Scientist: The target is a KTSC domain-containing protein from Paraburkholderia eburnea: MTMTPVVSRIFAEIGYDPATRQMKVRFRDGRVHIHRRVPAFVYERFIESPRKYAYYQSKVERHYPAGYHEAEDHLED

The starting antibody, numbered sequentially along each chain: VH: EVQLVESGGGVVQPGRSLRLSCAASGFTFLDITMHWVRQAPGRGLEWVAVISFRGSWKHYVDSVKGRFTISRDNSKNTLYLQMNSLRAEDTAVYFCASLAEYGIDETAYWGQGTLVTVSS VL: DIQMTQSPSSLSASVGDRVTITCRASQSIRDDLNWYQQKPGKAPNLLIFAASKLQSGVPSRFSGSGSGTEFTLTISSLQPEDFAAYYCLQDKKAPWTFGQGTRLEIK

Co-folded model of the target and the binder:
Amino acid sequence: MTMTPVVSRIFAEIGYDPATRQMKVRFRDGRVHIHRRVPAFVYERFIESPRKYAYYQSKVERHYPAGYHEAEDHLED
Amino acid sequence: EVQLVESGGGVVQPGRSLRLSCAASGFTFLDITMHWVRQAPGRGLEWVAVISFRGSWKHYVDSVKGRFTISRDNSKNTLYLQMNSLRAEDTAVYFCASLAEYGIDETAYWGQGTLVTVSS
Amino acid sequence: DIQMTQSPSSLSASVGDRVTITCRASQSIRDDLNWYQQKPGKAPNLLIFAASKLQSGVPSRFSGSGSGTEFTLTISSLQPEDFAAYYCLQDKKAPWTFGQGTRLEIK
């Protein structure tokens, strides 16, 4: 999965794989979240958003929370 | 009201080409990943192709790679399938579909299909 | 690619019976499994998504269960209108793949 660096106080880089619909979010504090079943347009709107944290909370976290599945679900290698 | 209407099917000889169209109305086509699914007479469903909402990503079942091209024209709310080098095994009803996507209003819509028959 | 195997290929049952259809994946798909119903001459209709979530408008006699590699669709009390073909679809990873289908016939 290719990670794209972003201009944000909260986020360092964001990546998306359309074949698996997984979105990976790396925070500047080192945390990593994996969101599953993310539509492609949600990812692109997130990347394009001038208010990324507000977008993340309202459109990503609310609808596609990290850890929707069992702890053994694969992260993209 | 949501509608997906396929067109462009017909009877053709092996090796020929056809272009299928799917006209969409009653939902936000611009945000929706679209698919083609086919069903040979008396057989099960087979997924054929997918295209992302802006057309930047496409994927195909192996049996059609290099021969079929999925595309979309968002200004016309229309999905296409260009089918080249057709073979007898491509004979099927072709459906366009917006398969279910999480976290948006229900998007599992299907057209009624268009028949493609490939025979000598 | 992820292969989906459905069983049985066909079955006959009476109105009121409990019917179970099974779908097995060649590798873990977690709960990225959908169930479709297709009546003769019609397009498929979504019944269940995310393995167990009932689509809006689908009768509560339909239910789905399973995760990982084994999934079941259950009809708790079969009705005459349930005569149809049933398909599972994995949507974890492209290419998306259907099971081969189950024909349900009413005695």
């Amino acid at each position: 999965m290719t990670m794209t660096p972003v201009v944000s106080r909260i986020f360092a880089e964001i990546g998306y794989d359309p074949a698996t619909r997984q979105m990976k979010v790396r925070f500047r504090d080192g945390r990593v979240h994996i969101h599953r079943r993310v539509p492609a347009f949600v990812y692109e709107r997130f990347i394009e958003s001038p208010r990324k944290y507000a977008y993340y909370q309202s459109k990503v976290e609310r609808h596609y929370p990290a850890g929707y599945h069992e702890a053994e679900d694969h992260l993209e290698d | 009201e949501v509608q997906l209407v396929e067109s462009g099917g017909g009877v053709v000889q092996p090796g020929r080409s056809l272009r299928l169209s799917c006209a969409a109305s009653g939902f936000t086509f611009l945000d929706i990943t679209m698919h083609w699914v086919r069903q040979a007479p008396g057989r099960g469903l087979e997924w054929v192709a997918v295209i992302s909402f802006r057309g930047s990503w496409k994927h195909y079942v192996d049996s059609v790679k290099g021969r079929f091209t999925i595309s979309r024209d968002n200004s016309k709310n229309t999905l296409y399938l260009q089918m080249n080098s057709l073979r007898a095994e491509d004979t099927a009803v072709y459906f366009c579909a917006s398969l279910a996507e999480y976290g948006i209003d229900e998007t599992a819509y299907w057209g009624q299909g268009t028949l493609v028959t490939v025979s000598s | 690619d992820i292969q989906m195997t459905q069983s049985p290929s066909s079955l006959s049952a009476s109105v009121g019976d409990r019917v179970t259809i099974t779908c097995r994946a060649s590798q873990s798909i977690r709960d990225d499994l959908n169930w479709y119903q297709q009546k003769p001459g019609k397009a498929p209709n979504l019944l269940i998504f995310a393995a167990s979530k009932l689509q809006s408008g689908v009768p509560s006699r339909f239910s789905g269960s399973g995760s990982g590699t084994e999934f079941t669709l259950t009809i708790s009390s079969l009705q005459p209108e349930d005569f149809a073909a049933y398909y599972c679809l994995q949507d974890k990873k492209a290419p998306w793949t259907f099971g081969q289908g189950t024909r349900l016939e009413i005695k």

All structures and binding changes here are computed predictions, not measurements.

VH Phe53 rests against target Ala40, Phe41 and Glu44, and VH Arg54 forms salt bridges with target Glu44 and Glu48. How would you describe the impact of VH F53L+R54M on binding?

Colleague: Strongly negative, most likely, with no reliable placement. Losing an aromatic ring and the charge facing an acidic helix could both hurt.

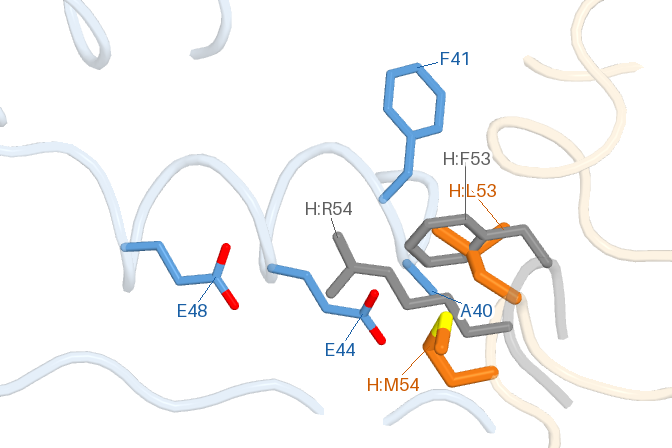
VH F53L+R54M near target Ala40, Phe41, Glu44 and Glu48, with old side chains gray, new ones orange and target residues blue. Only one of the repeated predictions is pictured each time, with dashes for its possible hydrogen bonds; the description keeps to bonds found in a majority of the models.

Scientist: VH Gly103 grazes target His63 and Tyr64, while VL Asp91 pairs with target Arg21. Will VH G103Y + VL D91G strengthen engagement?

Colleague: No, predicted binding is far weaker, and the pose uncertain. Tyrosine may crowd the loop, while glycine gives up a salt bridge.

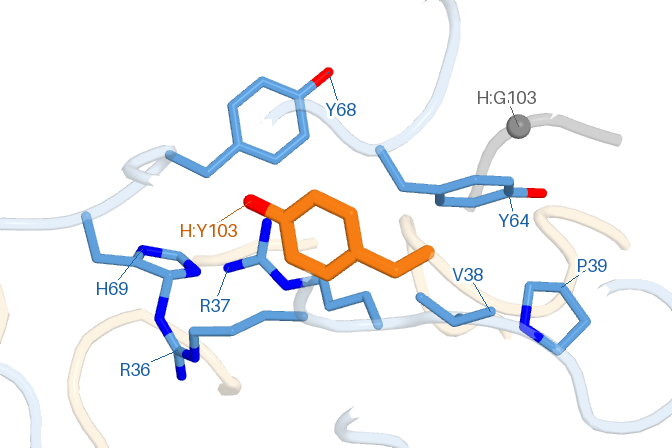
VH G103Y, overlaid on the earlier pose, near target Arg37, Pro39 and Tyr64.

Scientist: VH Trp57 lies against target Pro18 and Ala19. VL Arg30 pairs with target Asp73 but also meets target Arg36. Does VH W57I + VL R30W raise, lower or preserve binding?

Colleague: It lowers predicted binding sharply, leaving no dependable pose. Isoleucine may cover that loop poorly, or the new tryptophan may not fit.

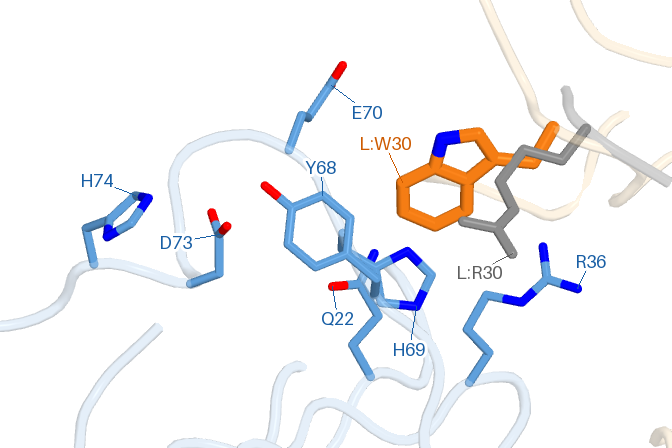
VL R30W near target Arg36 and Asp73.

Scientist: VL Asp32 pairs with target Arg37. How's binding affected by VH W57V + VL D32E, which also replaces the ring against target Pro18?

Colleague: Very negatively in the prediction, with no settled pose. Glutamate keeps the charge, so I suspect the lost ring more.

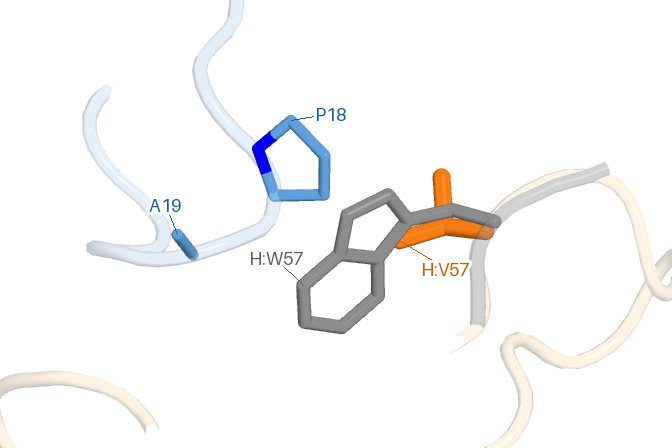
VH W57V, overlaid on the earlier pose, near target Pro18 and Ala19.

Scientist: VH Ala100 brushes target Arg21, and VH Arg54 holds the two target glutamates. What is the impact of VH R54V+A100Y?

Colleague: Strongly negative, most likely, and again without a trustworthy pose. Both mutants lacking VH Arg54 suffer, suggesting its charge matters, though neither isolates it.

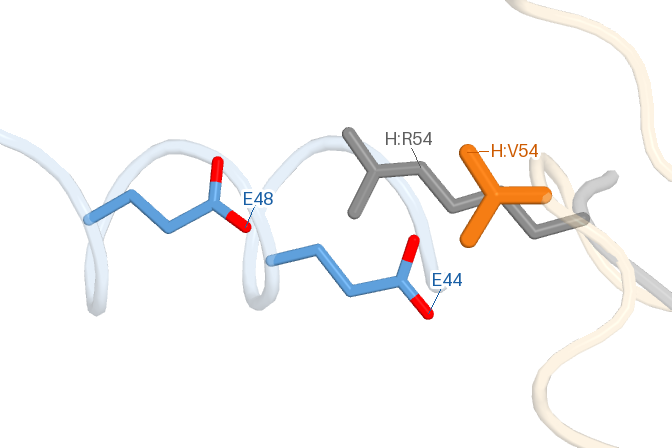
VH R54V near target Glu44 and Glu48.

Scientist: VH Ser52 has no steady contact, and VL Arg30 sits by target Arg36 and Asp73. Will VH S52T + VL R30Q bind more strongly?

Colleague: Yes, it is predicted to, and becomes the running best. VH Thr52 touches target Ala40. VL Gln30 gives up the salt bridge but hydrogen-bonds to target Arg36, which also pairs with VL Asp31. Added packing and relieved repulsion may both help, although VL Lys92 now lies near that arginine.

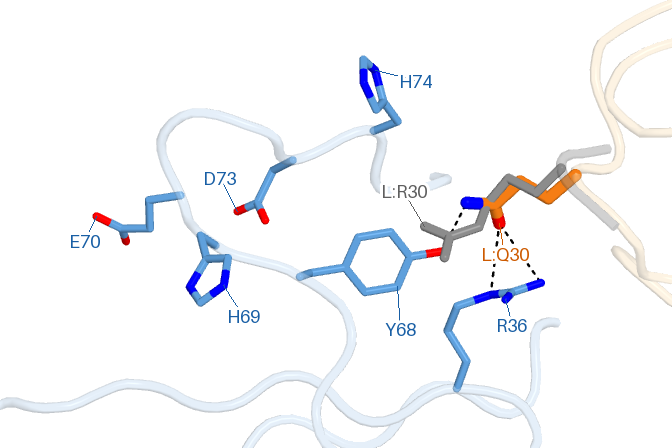
VL R30Q near target Arg36 and Asp73.

Scientist: VH Glu101 skims target Pro39 and Phe41, while VL Asp31 pairs with target Arg36 and Arg37. Does VH E101R + VL D31T raise, lower or preserve binding?

Colleague: It lowers predicted binding greatly. Both new residues make only glancing contact, though VL Asp91 picks up target Arg37. Shedding negative charge probably suits this basic patch poorly.

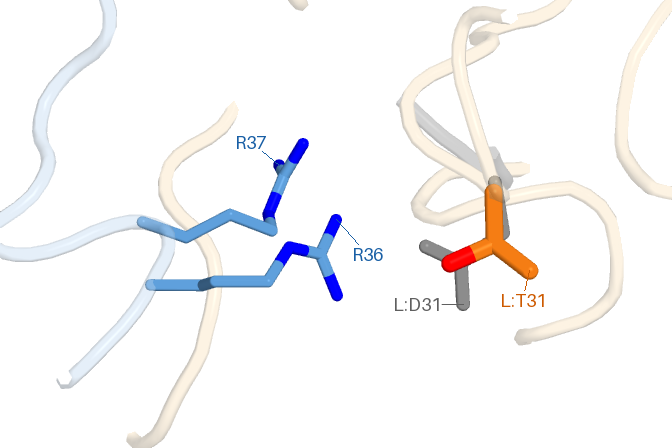
VL D31T near target Arg36 and Arg37.

Scientist: VH Phe53 covers target Ala40, Phe41 and Glu44. VH Tyr102 leans on target Arg37, with a backbone hydrogen bond to target Tyr64. How's binding affected by VH F53W+Y102N?

Colleague: Negatively, in the model. The tryptophan trades target Ala40 for Arg45, the asparagine only grazes the surface, and VL Asp31 loses its bridge to target Arg37. Either ring change could disturb the fit.

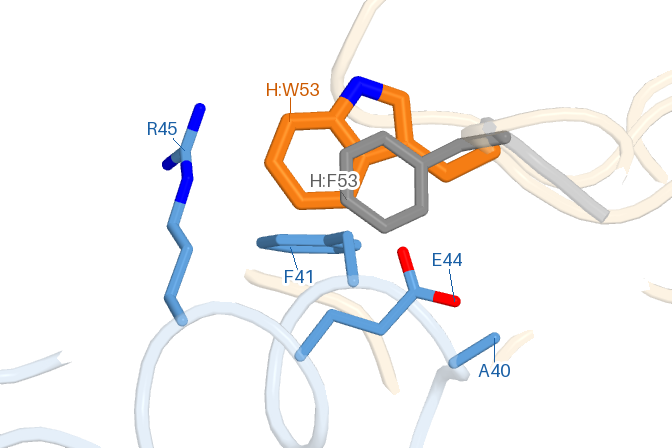
VH F53W near target Ala40, Phe41, Glu44 and Arg45.

Scientist: VL Asp32 now pairs with target Arg36 and Arg37, and VL Lys93 touches target Thr20. How would you describe the impact of VL D32K+K93L?

Colleague: Strongly negative, most likely, with no convincing placement. Lysine facing two arginines is the obvious suspect, though leucine may contribute.

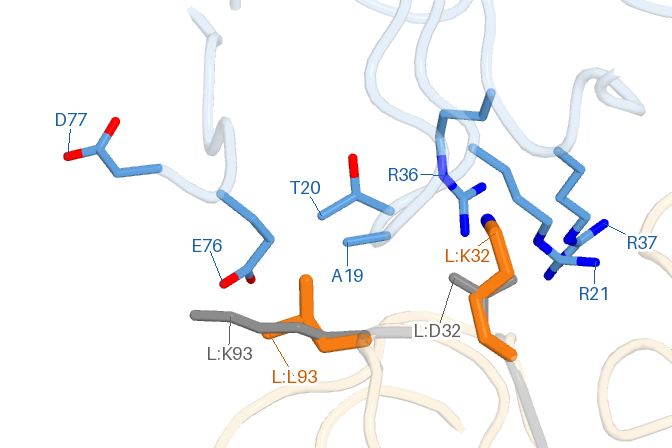
VL D32K+K93L, overlaid on the earlier pose, near target Thr20, Arg36 and Arg37.

Scientist: VH Thr33 grazes target Ala40, and VH Ile104 contacts target Pro39 and Phe41. Will VH T33D+I104Y engage more strongly?

Colleague: Yes, by prediction, making this the running best. The aspartate still only grazes, while the tyrosine meets target His63 and hydrogen-bonds to target Tyr64. That longer, polar reach may help, but the substitutions aren't separated.

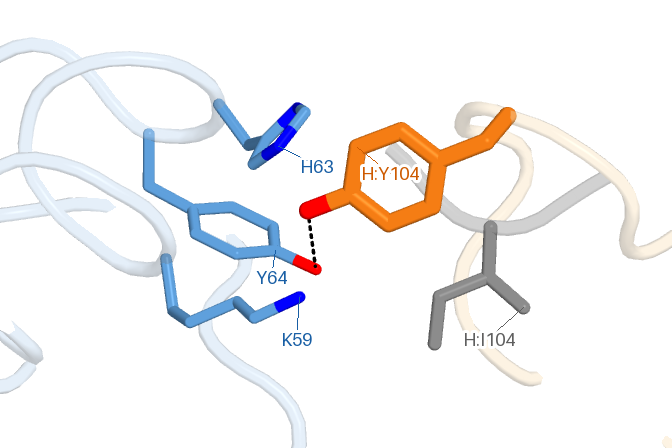
VH I104Y, with the old binder overlaid on the new pose, near target His63 and Tyr64.

Scientist: VH Asp31 touches target Phe41 and pairs with Arg45, while VL Asp32 holds target Arg36 and Arg37. Does VH D31E + VL D32E raise, lower or preserve binding?

Colleague: It roughly preserves predicted binding and isn't kept. The salt bridges to target Arg45 and Arg37 go, but both glutamates stay in contact. Retaining the charge may be enough.

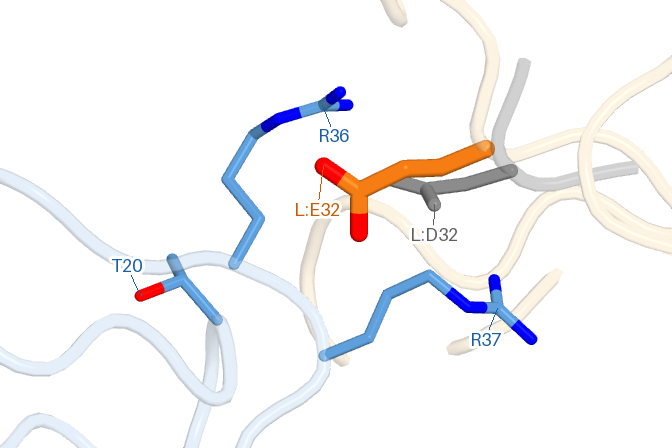
VL D32E near target Arg36 and Arg37.

Scientist: How's binding affected by VH W57L alone, replacing the tryptophan against target Pro18 and Ala19?

Colleague: Very negatively in the prediction, with no reliable pose. This isolates the position: greasiness alone seems insufficient, perhaps because proline stacks well on a broad aromatic face.

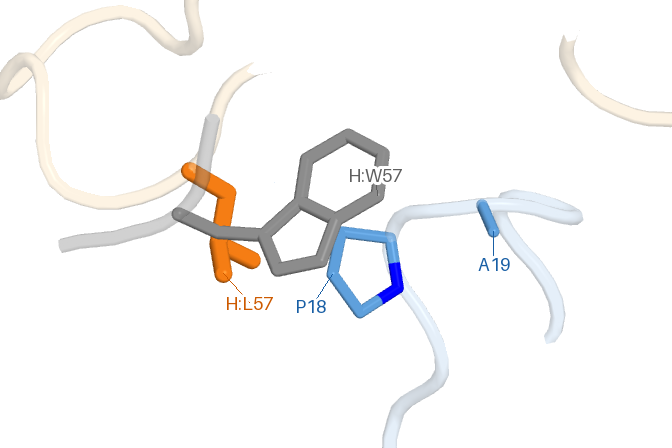
VH W57L near target Pro18 and Ala19.

Scientist: What is the impact of VH F53V + VL D32Q, changing the ring on target Ala40, Phe41 and Glu44 and the acid facing target Arg36 and Arg37?

Colleague: Strongly negative, most likely. Valine reaches only target Phe41, and glutamine touches target Arg37 without a salt bridge. New hydrogen bonds elsewhere apparently don't compensate.

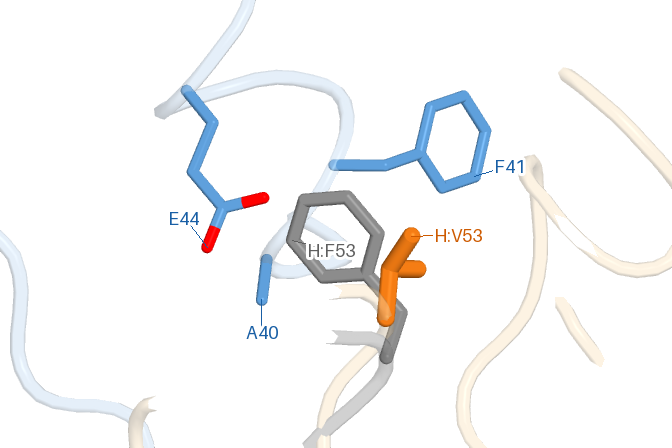
VH F53V near target Ala40, Phe41 and Glu44.

Scientist: VH Thr52 touches target Ala40, and VL Ala94 touches target Ala19, with a hydrogen bond between their backbones. Will VH T52V + VL A94Y bind more strongly?

Colleague: No, about as strongly in the model, so the running best stands. Those contacts persist, probably because valine matches threonine's shape and a backbone bond needs no particular side chain.

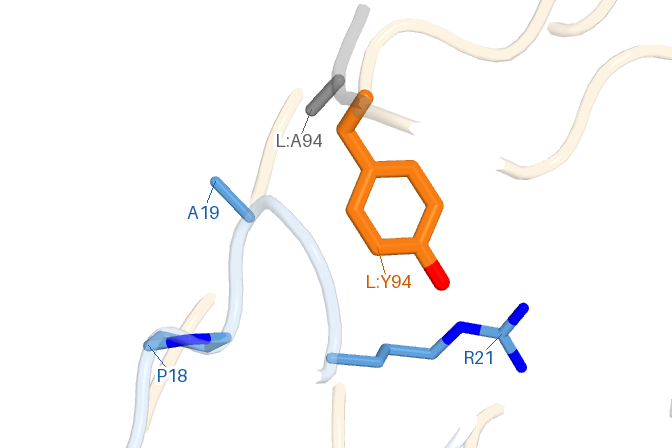
VL A94Y near target Pro18, Ala19 and Arg21.

Scientist: VH Asp33 brushes target Ala40, and VH Tyr102 rests on target Arg37. Does VH D33E+Y102P raise, lower or preserve binding?

Colleague: It lowers predicted binding greatly. Glutamate hydrogen-bonds to target Ala40's backbone and proline still touches target Arg37, but VH Phe53 loses target Ala40 and Glu44. Either substitution might shift the loops.

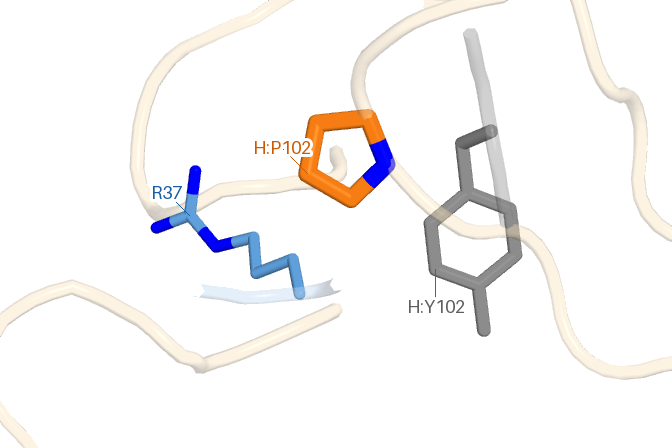
VH Y102P near target Arg37.

Scientist: VL Asn34 has no steady contact, and VH Trp57 covers target Pro18 and Ala19. How's binding affected by VH W57Y + VL N34Y?

Colleague: Negatively in the prediction, though less severely than with leucine. VH Tyr57 keeps both contacts, consistent with an aromatic preference, and VL Tyr34 makes no steady ones. The contacts don't explain the drop.

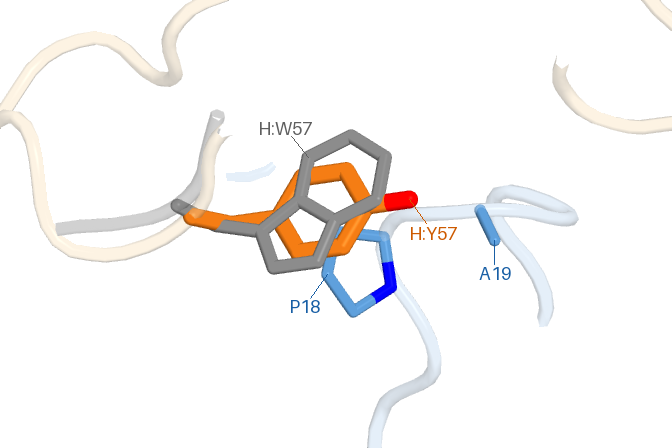
VH W57Y near target Pro18 and Ala19.

Scientist: VH Asp105 has no steady target contact either. How would you describe the impact of VH D105N?

Colleague: Positive, most likely, so it becomes the running best. Asparagine makes no steady contact, leaving the gain unexplained, though removing the charge might alter the loop's shape.

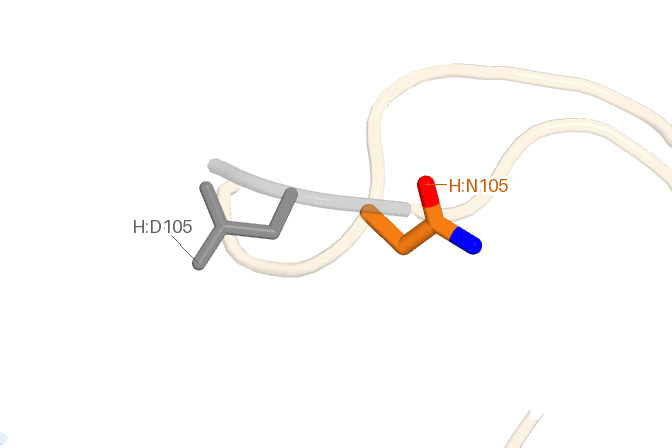
VH D105N, with no target residue close enough to draw.

Scientist: Which design comes out on top, and what does this target want?

Colleague: That one, carrying VH T33D+S52T+I104Y+D105N and VL R30Q, with far better predicted binding than the start: VH: EVQLVESGGGVVQPGRSLRLSCAASGFTFLDIDMHWVRQAPGRGLEWVAVITFRGSWKHYVDSVKGRFTISRDNSKNTLYLQMNSLRAEDTAVYFCASLAEYGYNETAYWGQGTLVTVSS VL: DIQMTQSPSSLSASVGDRVTITCRASQSIQDDLNWYQQKPGKAPNLLIFAASKLQSGVPSRFSGSGSGTEFTLTISSLQPEDFAAYYCLQDKKAPWTFGQGTRLEIK

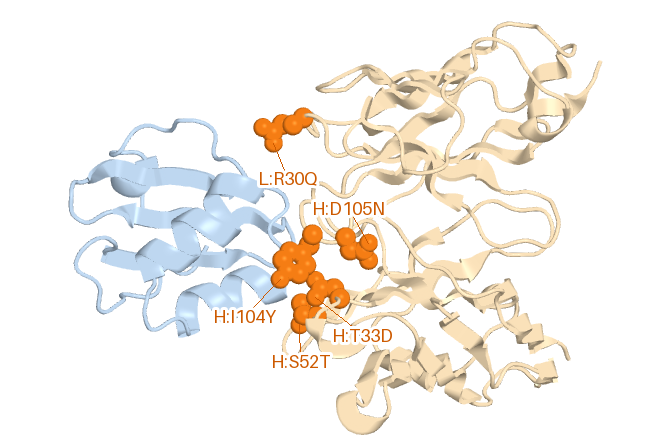
The final complex, with target pale blue, binder pale orange and changed side chains as orange spheres.

The predictions favor aromatic rings in three places: VH Trp57 on target Pro18 and Ala19, VH Phe53 on target Ala40, Phe41 and Glu44, and VH Tyr102 on target Arg37. In this design, VH Tyr104 also lies against target Phe41, and VH Thr52 against target Ala40.

They also favor matched charges. VH Arg54 faces target Glu44 and Glu48, VH Asp31 faces target Arg45, and VH Glu101 faces target Arg21. Target Arg36 and Arg37 suit acids at VL 31 and 32, with neutral glutamine at VL 30. Away from the contacts, VH 105 does better as asparagine than aspartate.

Avoid aliphatic replacements for VH Trp57. On the less certain evidence of paired substitutions, also avoid replacing VH Phe53 or Tyr102, removing VH Arg54's charge, or neutralizing or reversing the acids facing the target's arginines.